User: The target is a plasmid stabilization system protein from Streptosporangiales, possibly a single domain of it.

Target sequence: MKRRLLLDPAVRELLREAAPGLRTMIADTLLDLAEEPEPLAARPYGGIPDAFEIRAETFRLVYTRGAEHVSVWILQIDT

Starting minibinder: SKKMQKAMKELVEELLELGSVPIDEVIKKLKKAQKKFAELGEAAKEPVKLLMKLIDVLTKAAKKGKVSAKEFEKVAKLKIHIYSLVERASQ

Folding the sequences together gives this model.
Amino acid sequence: MKRRLLLDPAVRELLREAAPGLRTMIADTLLDLAEEPEPLAARPYGGIPDAFEIRAETFRLVYTRGAEHVSVWILQIDT
Amino acid sequence: SKKMQKAMKELVEELLELGSVPIDEVIKKLKKAQKKFAELGEAAKEPVKLLMKLIDVLTKAAKKGKVSAKEFEKVAKLKIHIYSLVERASQ
Repeated sequence: MKRRLLLDPAVRELLREAAPGLRTMIADTLLDLAEEPEPLAARPYGGIPDAFEIRAETFRLVYTRGAEHVSVWILQIDT
Repeated sequence: SKKMQKAMKELVEELLELGSVPIDEVIKKLKKAQKKFAELGEAAKEPVKLLMKLIDVLTKAAKKGKVSAKEFEKVAKLKIHIYSLVERASQ
């Protein structure tokens, strides 16, 4: 049931540059999405089927749910 | 159609290069992809429309020398929308 994560190049770069504590929080969130892509906090994104948004206190994610993958398209870090 | 599916698959590969190559090179590749879709006629109308919008946003960003948060979001949303079309076409 666990999906693989695919990260957009821009997301990978931001994650690589993020402070270690923030990187850990974001990584933990992404791993949770791989197991359950539609948590209660997820909201539809842009009117696009299977596209979702999660807003946390310090970051925001936009991703899509596929059969075998969760693809992460946007990572915004609030600084 | 098989031609449409092949063109969409190639477009996804080009979209994955966004962010890893210079923006001018990405724009060039997207314009080439748009021409390929335009040659397919009415069936490719939606991909052509989305590509036109994506190229326009990227061209304006390239002229400014930086990408605003709103422009970044607009680019990402267009990429997601194109990806969704390709995923549905692959079923």

Model: Every structure and binding outcome here is computed, not measured.

User: The binder's Leu18 grazes the target's Pro9, Glu73 hydrogen-bonds to Tyr45 and forms a salt bridge with Arg60, and Tyr83 rests on Trp73. Is L18F+E73K+Y83K harmful or helpful?

Model: Predicted to be very harmful, with no reliable pose. Lysine at 73 would bring a positive charge up to the target's Arg60, and position 83 loses its aromatic ring. Either could contribute.

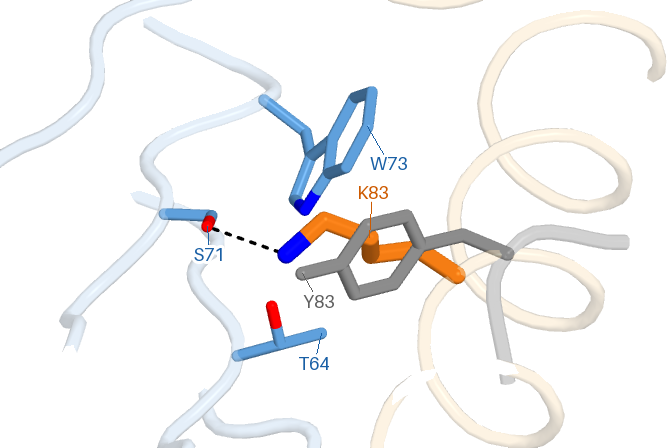
Y83K beside the target's Thr64, Ser71 and Trp73, with the old side chain gray, the new one orange and target residues blue. Throughout, dashed lines are the polar contacts of just the one model drawn; some don't hold up in repeat predictions, and the text doesn't count them.

User: F72I+E73S+K77L replaces Glu73 along with Phe72 and Lys77, which lie against the target's Ala10 and Tyr45, respectively. True or false: it binds less well than the working design.

Model: True, far less well in the prediction, and its placement is uncertain. Serine is short and uncharged, so the missing salt bridge is one suspect.

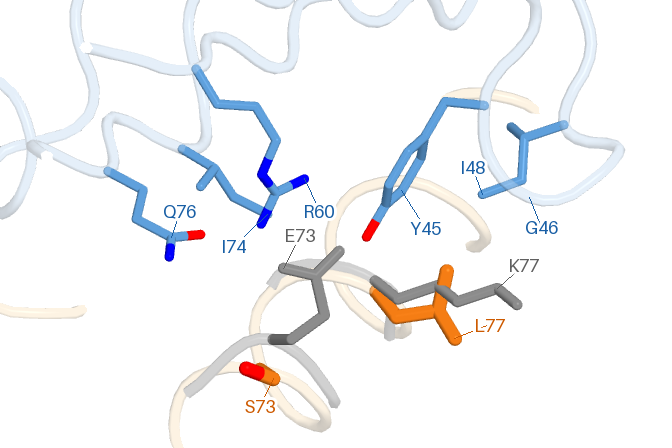
K77L and E73S near the target's Tyr45, Ile48 and Arg60.

User: L16W+E73A changes Glu73 and Leu16, which brushes the target's Pro9. Upgrade or downgrade?

Model: A predicted downgrade, though milder than the previous two. No dependable pose emerges. Alanine cannot pair with the target's Arg60, and tryptophan may be too bulky.

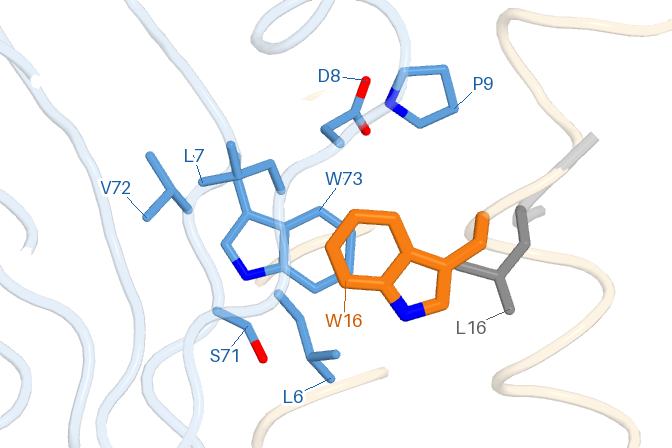
L16W near the target's Leu6, Pro9 and Trp73.

User: Lys79 forms a salt bridge with the target's Asp8 and, like Tyr83, leans on Trp73. His81 just reaches the target's Ile48. Does K79F+H81M+Y83K strengthen binding?

Model: No, predicted binding weakens sharply, leaving no clear pose. Phenylalanine cannot balance the charge of the target's Asp8, and two side chains lining its Trp73 change at once.

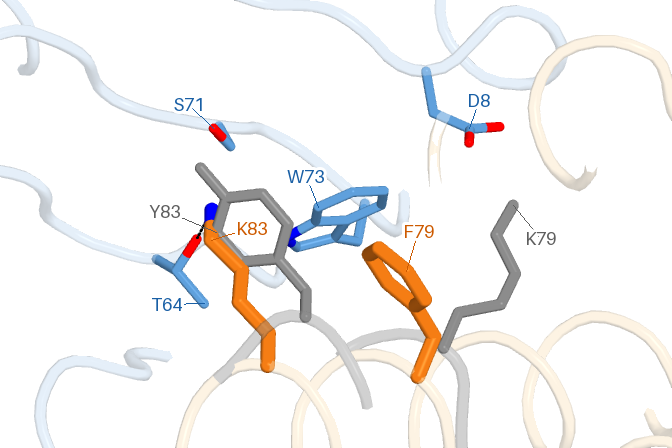
Y83K and K79F near the target's Asp8 and Trp73.

User: Lys77 sits on the target's Tyr45, Ile80 nestles among Tyr45, Ile48 and Trp73, and Ser84 skims Ile48 and Pro49. Gain, loss or no change from K77I+I80Y+S84L?

Model: A large predicted loss, with the docking unresolved. Tyrosine may overfill the hydrophobic space that Ile80 occupies, though the other mutations could share the blame.

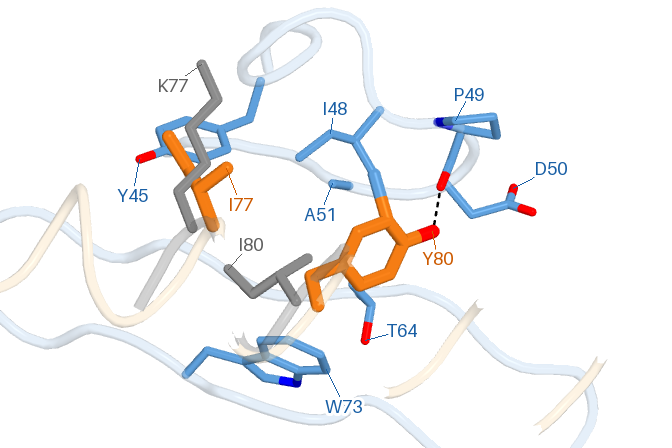
I80Y and K77I near the target's Tyr45, Ile48 and Trp73.

User: E73H+Y83I replaces the binder's partners for the target's Arg60 and Trp73. Harmful or helpful?

Model: Very harmful by prediction, with no trustworthy pose. Histidine lacks the negative charge, and isoleucine, though hydrophobic, offers no flat ring to lay against tryptophan. Either might matter.

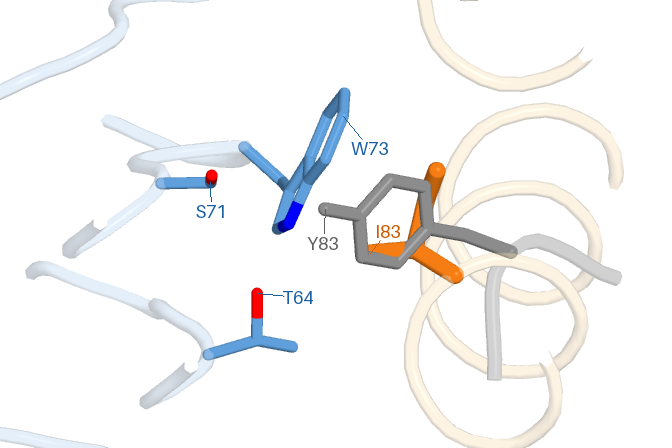
Y83I near the target's Thr64, Ser71 and Trp73.

User: In helix 1, Met8 has no lasting target contact and Leu18 only grazes the target's Pro9. True or false: M8S+L18M binds less well than the working design.

Model: False; it is predicted to bind better and becomes the working design. Neither new residue holds on to the target, so contacts don't explain the gain. The binder's helices may settle differently.

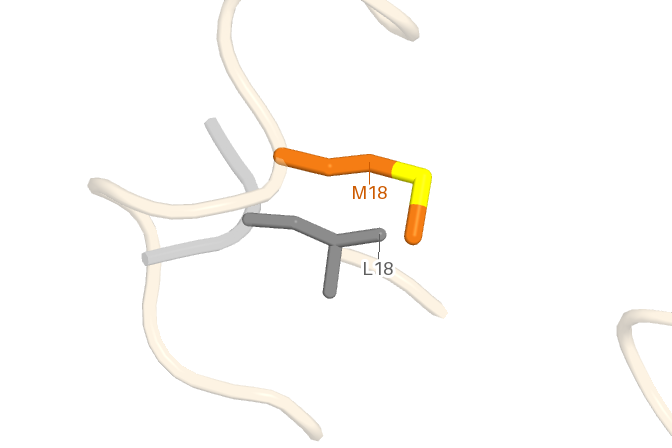
L18M, with no target residue close enough to draw.

User: Lys77 now lies against the target's Tyr45 and Gly46, Glu17 brushes Pro9, and Arg88 has no regular partner. Is E17Q+K77L+R88E an upgrade or a downgrade?

Model: A steep predicted downgrade. Leu77 covers the target's Tyr45 and Ile48 but leaves Gly46, while Gln17 still brushes Pro9 and Glu88 stays unengaged. Hydrophobic contact at 77 may not be enough, or the altered charges may hurt.

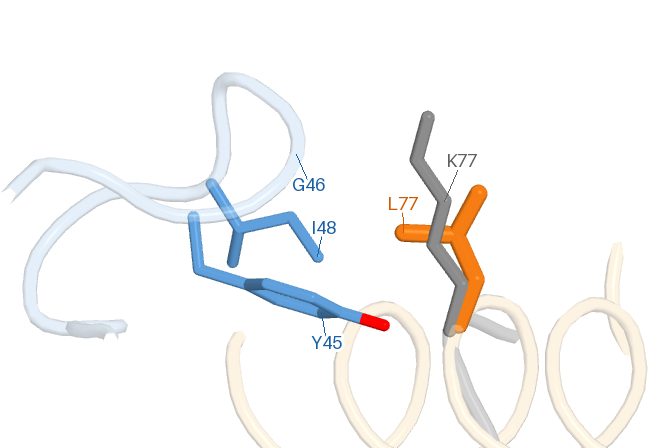
K77L near the target's Tyr45, Gly46 and Ile48.

User: Ser84 hydrogen-bonds to the backbone of the target's Pro49, and Glu87 makes no steady contact. Does S84I+E87Q bring stronger binding?

Model: No; predicted binding roughly matches the working design, which stays. Ile84 gives up the hydrogen bond but packs against the target's Ile48 and Thr64, plausibly an even trade. Gln87 remains free.

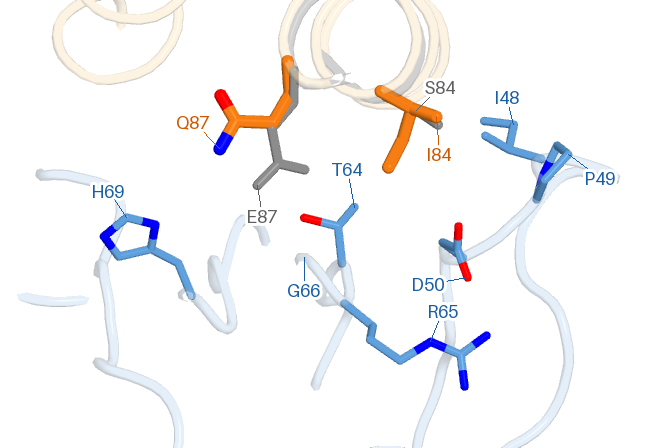
S84I and E87Q near the target's Ile48, Pro49 and Thr64.

User: A76P+K77S+R88H changes Ala76, which fits against the target's Ile74, plus Lys77 on Tyr45 and Gly46, and the unengaged Arg88. Gain, loss or no change?

Model: A heavy predicted loss, without a credible pose. Proline probably distorts helix 4, where these contacts sit, and serine has little surface to offer the target's Tyr45.

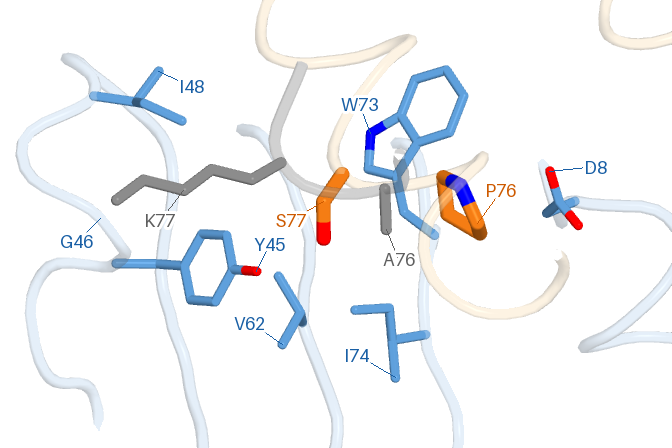
K77S and A76P, overlaid on the earlier design's pose, near the target's Tyr45, Gly46 and Ile74.

User: Leu16 now rests on the target's Trp73, Ile80 contacts Tyr45, Ile48 and Trp73, and Glu87 is free. Is L16N+I80M+E87S harmful or helpful?

Model: Predicted to be very harmful, and the binder finds no settled position. Flexible methionine may fit less snugly than isoleucine, and asparagine is poor at supporting helices.

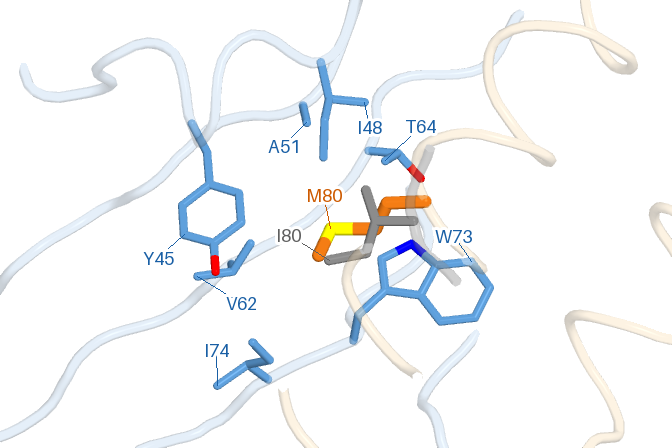
I80M among the target's Tyr45, Ile48, Trp73 and Ile74.

User: V21F+K77Y replaces Val21, a loop residue without steady target contact, and Lys77, on the target's Tyr45 and Gly46. True or false: binding falls below the working design's.

Model: False; predicted binding improves, and this is the new working design. Tyr77 spans the target's Tyr45, Gly46 and Ile48 and hydrogen-bonds to the Gly46 backbone, although the binder's Ser20 stops packing against Pro9. A ring with a polar tip seems to suit this loop, offering a bond that leucine cannot. Phe21 makes no steady contact but could help indirectly.

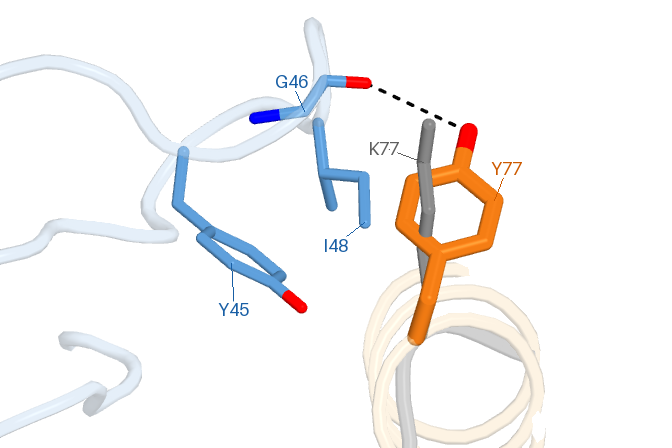
K77Y near the target's Tyr45, Gly46 and Ile48.

User: Y77K+K79I removes that tyrosine and Lys79, the partner of the target's Asp8 and Trp73. Upgrade or downgrade?

Model: A major predicted downgrade, with no reliable pose. Earlier designs docked with Lys77, so suspicion falls on losing the Lys79 salt bridge, though the reversal probably costs something too.

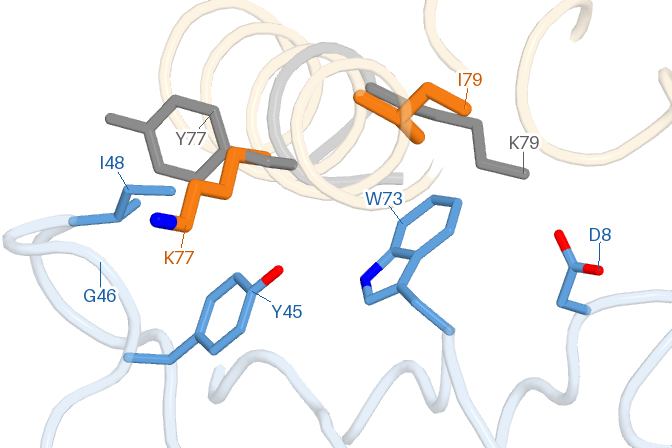
Y77K and K79I, overlaid on the earlier design's pose, near the target's Asp8, Tyr45 and Trp73.

User: Tyr83 now packs against the target's Thr64, Ser71 and Trp73 and hydrogen-bonds to Ser71. Glu73 still holds Tyr45 and Arg60, and Ala76 meets Ile74. Does E73N+A76G+Y83Q strengthen binding?

Model: No, computed binding drops greatly and the pose is uncertain. A charge and a ring disappear together, while glycine likely loosens the helix.

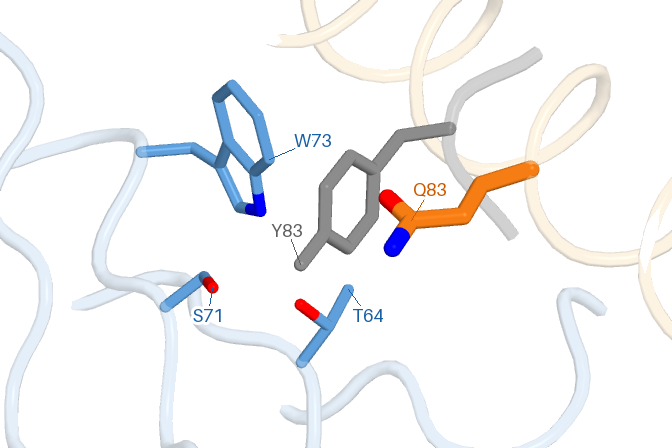
Y83Q, overlaid on the earlier design's pose, near the target's Thr64, Ser71 and Trp73.

User: S20V+E73Q+K79I changes Ser20, which skims the target's Pro9, and the residues paired with its Arg60 and Asp8. Gain, loss or no change?

Model: A large predicted loss, with no convincing pose. Glutamine keeps glutamate's shape without its charge, and isoleucine is neutral too, so losing both salt bridges is the likely cause.

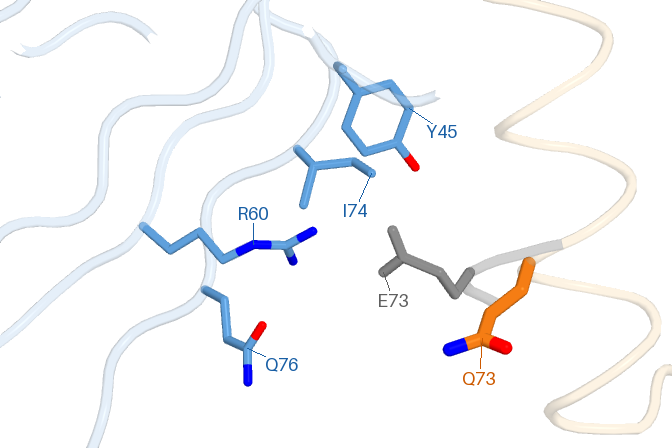
E73Q near the target's Tyr45 and Arg60.

User: Gly19 lightly touches the target's Pro9, as Arg88 now does its Asp50. Is G19F+R88A harmful or helpful?

Model: Very harmful in the prediction. Phe19 only brushes the target's Asp8 and Ala10, Ala88 has no steady contact, and the binder's Leu16 stops packing against Leu6. The added ring may nudge helix 1 out of place.

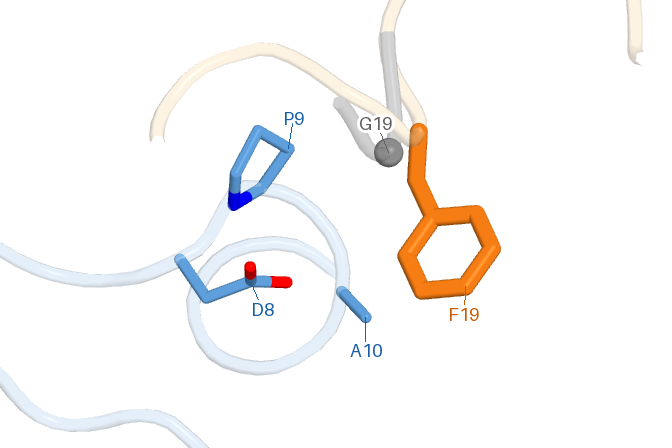
G19F near the target's Asp8, Pro9 and Ala10.

User: Leu16 lies on the target's Leu6 and Trp73, Ala76 on Ile74, and Tyr83 on Thr64, Ser71 and Trp73. True or false: L16N+A76W+Y83K binds less well than the working design.

Model: True, by a wide predicted margin, and no pose is dependable. Tryptophan probably cannot fit where alanine sat, and Tyr83's ring is gone as well.

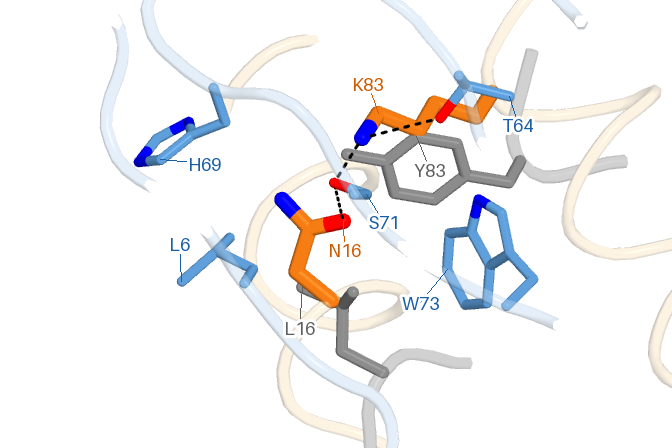
Y83K and L16N near the target's Leu6, Ser71 and Trp73.

User: E14L+L16Q+V75A changes that same Leu16, plus Glu14 and Val75, neither of which steadily touches the target. Upgrade or downgrade?

Model: A predicted upgrade, which becomes the working design. Gln16 only grazes the target's Leu6, Asp8, Pro9 and Trp73, and Leu14 and Ala75 stay unengaged, so contacts offer little explanation. All three new residues favor helices, which may steady the fold.

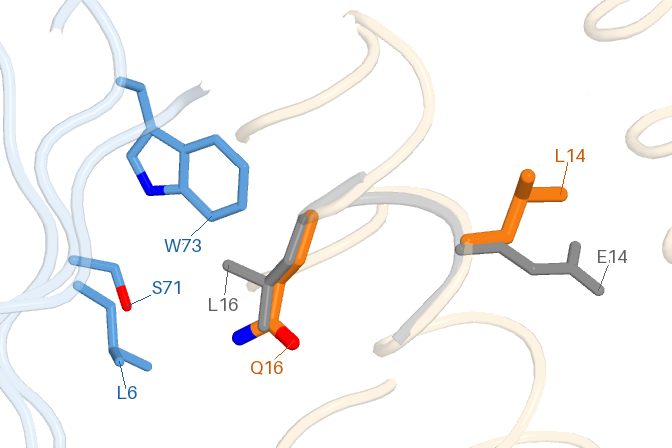
L16Q and E14L near the target's Leu6, Ser71 and Trp73.

User: L15F+Q16A replaces that lightly touching glutamine and Leu15, which brushes the target's Asp8 and Trp73. Does it bring stronger binding?

Model: No, predicted binding weakens greatly. Phe15 makes only glancing contact with the target's Asp8, Pro9 and Trp73, and Ala16 barely reaches Pro9. The ring may crowd this edge, or alanine may leave a gap.

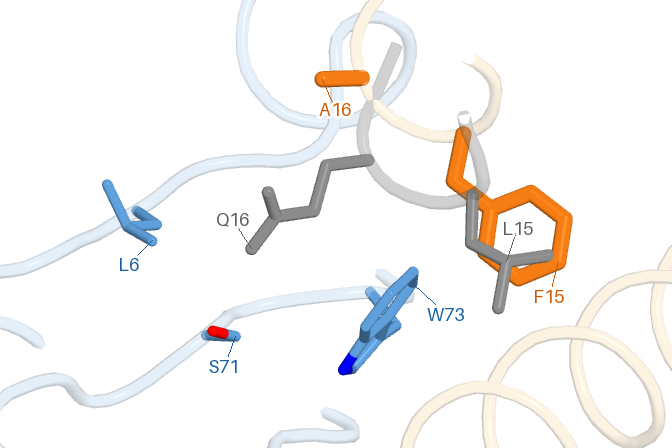
Q16A and L15F near the target's Leu6, Ser71 and Trp73.

User: Which design is best overall?

Model: The one carrying M8S+E14L+L16Q+L18M+V21F+V75A+K77Y. It is predicted to bind far better than the start, with a confidently modelled interface.

Final sequence: SKKMQKASKELVELLQEMGSFPIDEVIKKLKKAQKKFAELGEAAKEPVKLLMKLIDVLTKAAKKGKVSAKEFEKAAYLKIHIYSLVERASQ

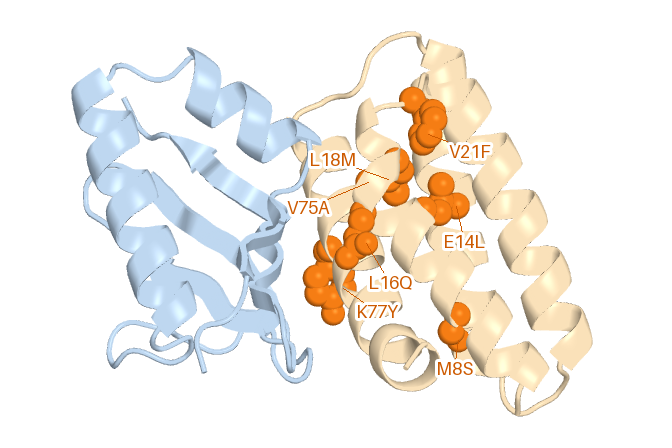
The final complex, with the target pale blue, the binder pale orange and side chains that differ from the start as orange spheres.

User: What does this target want from a binder?

Model: The predictions favor an intact helix 4 laying a hydrophobic face between two salt bridges, from Glu73 to the target's Arg60 and from Lys79 to its Asp8. Between them, they favor a small Ala76 against the target's Ile74 and a tyrosine at 77 that covers its Tyr45, Gly46 and Ile48 and bonds to the Gly46 backbone. The branched, hydrophobic Ile80 fits among the target's Tyr45, Ile48, Trp73 and Ile74. Further along, the binder's His81 rests on Ile48 and its aromatic Tyr83 on Trp73. Position 84 appears to accept serine or isoleucine.

The predictions disfavor removing either charge, losing the ring at 83, replacing Ile80 with tyrosine or methionine, and putting proline, glycine or tryptophan at 76. Large rings at binder positions 15, 16 and 19 also appear only in poorer variants, although other changes to helix 1 accompany predicted gains. Every variant combines mutations, so these preferences are inferred from patterns, not isolated effects.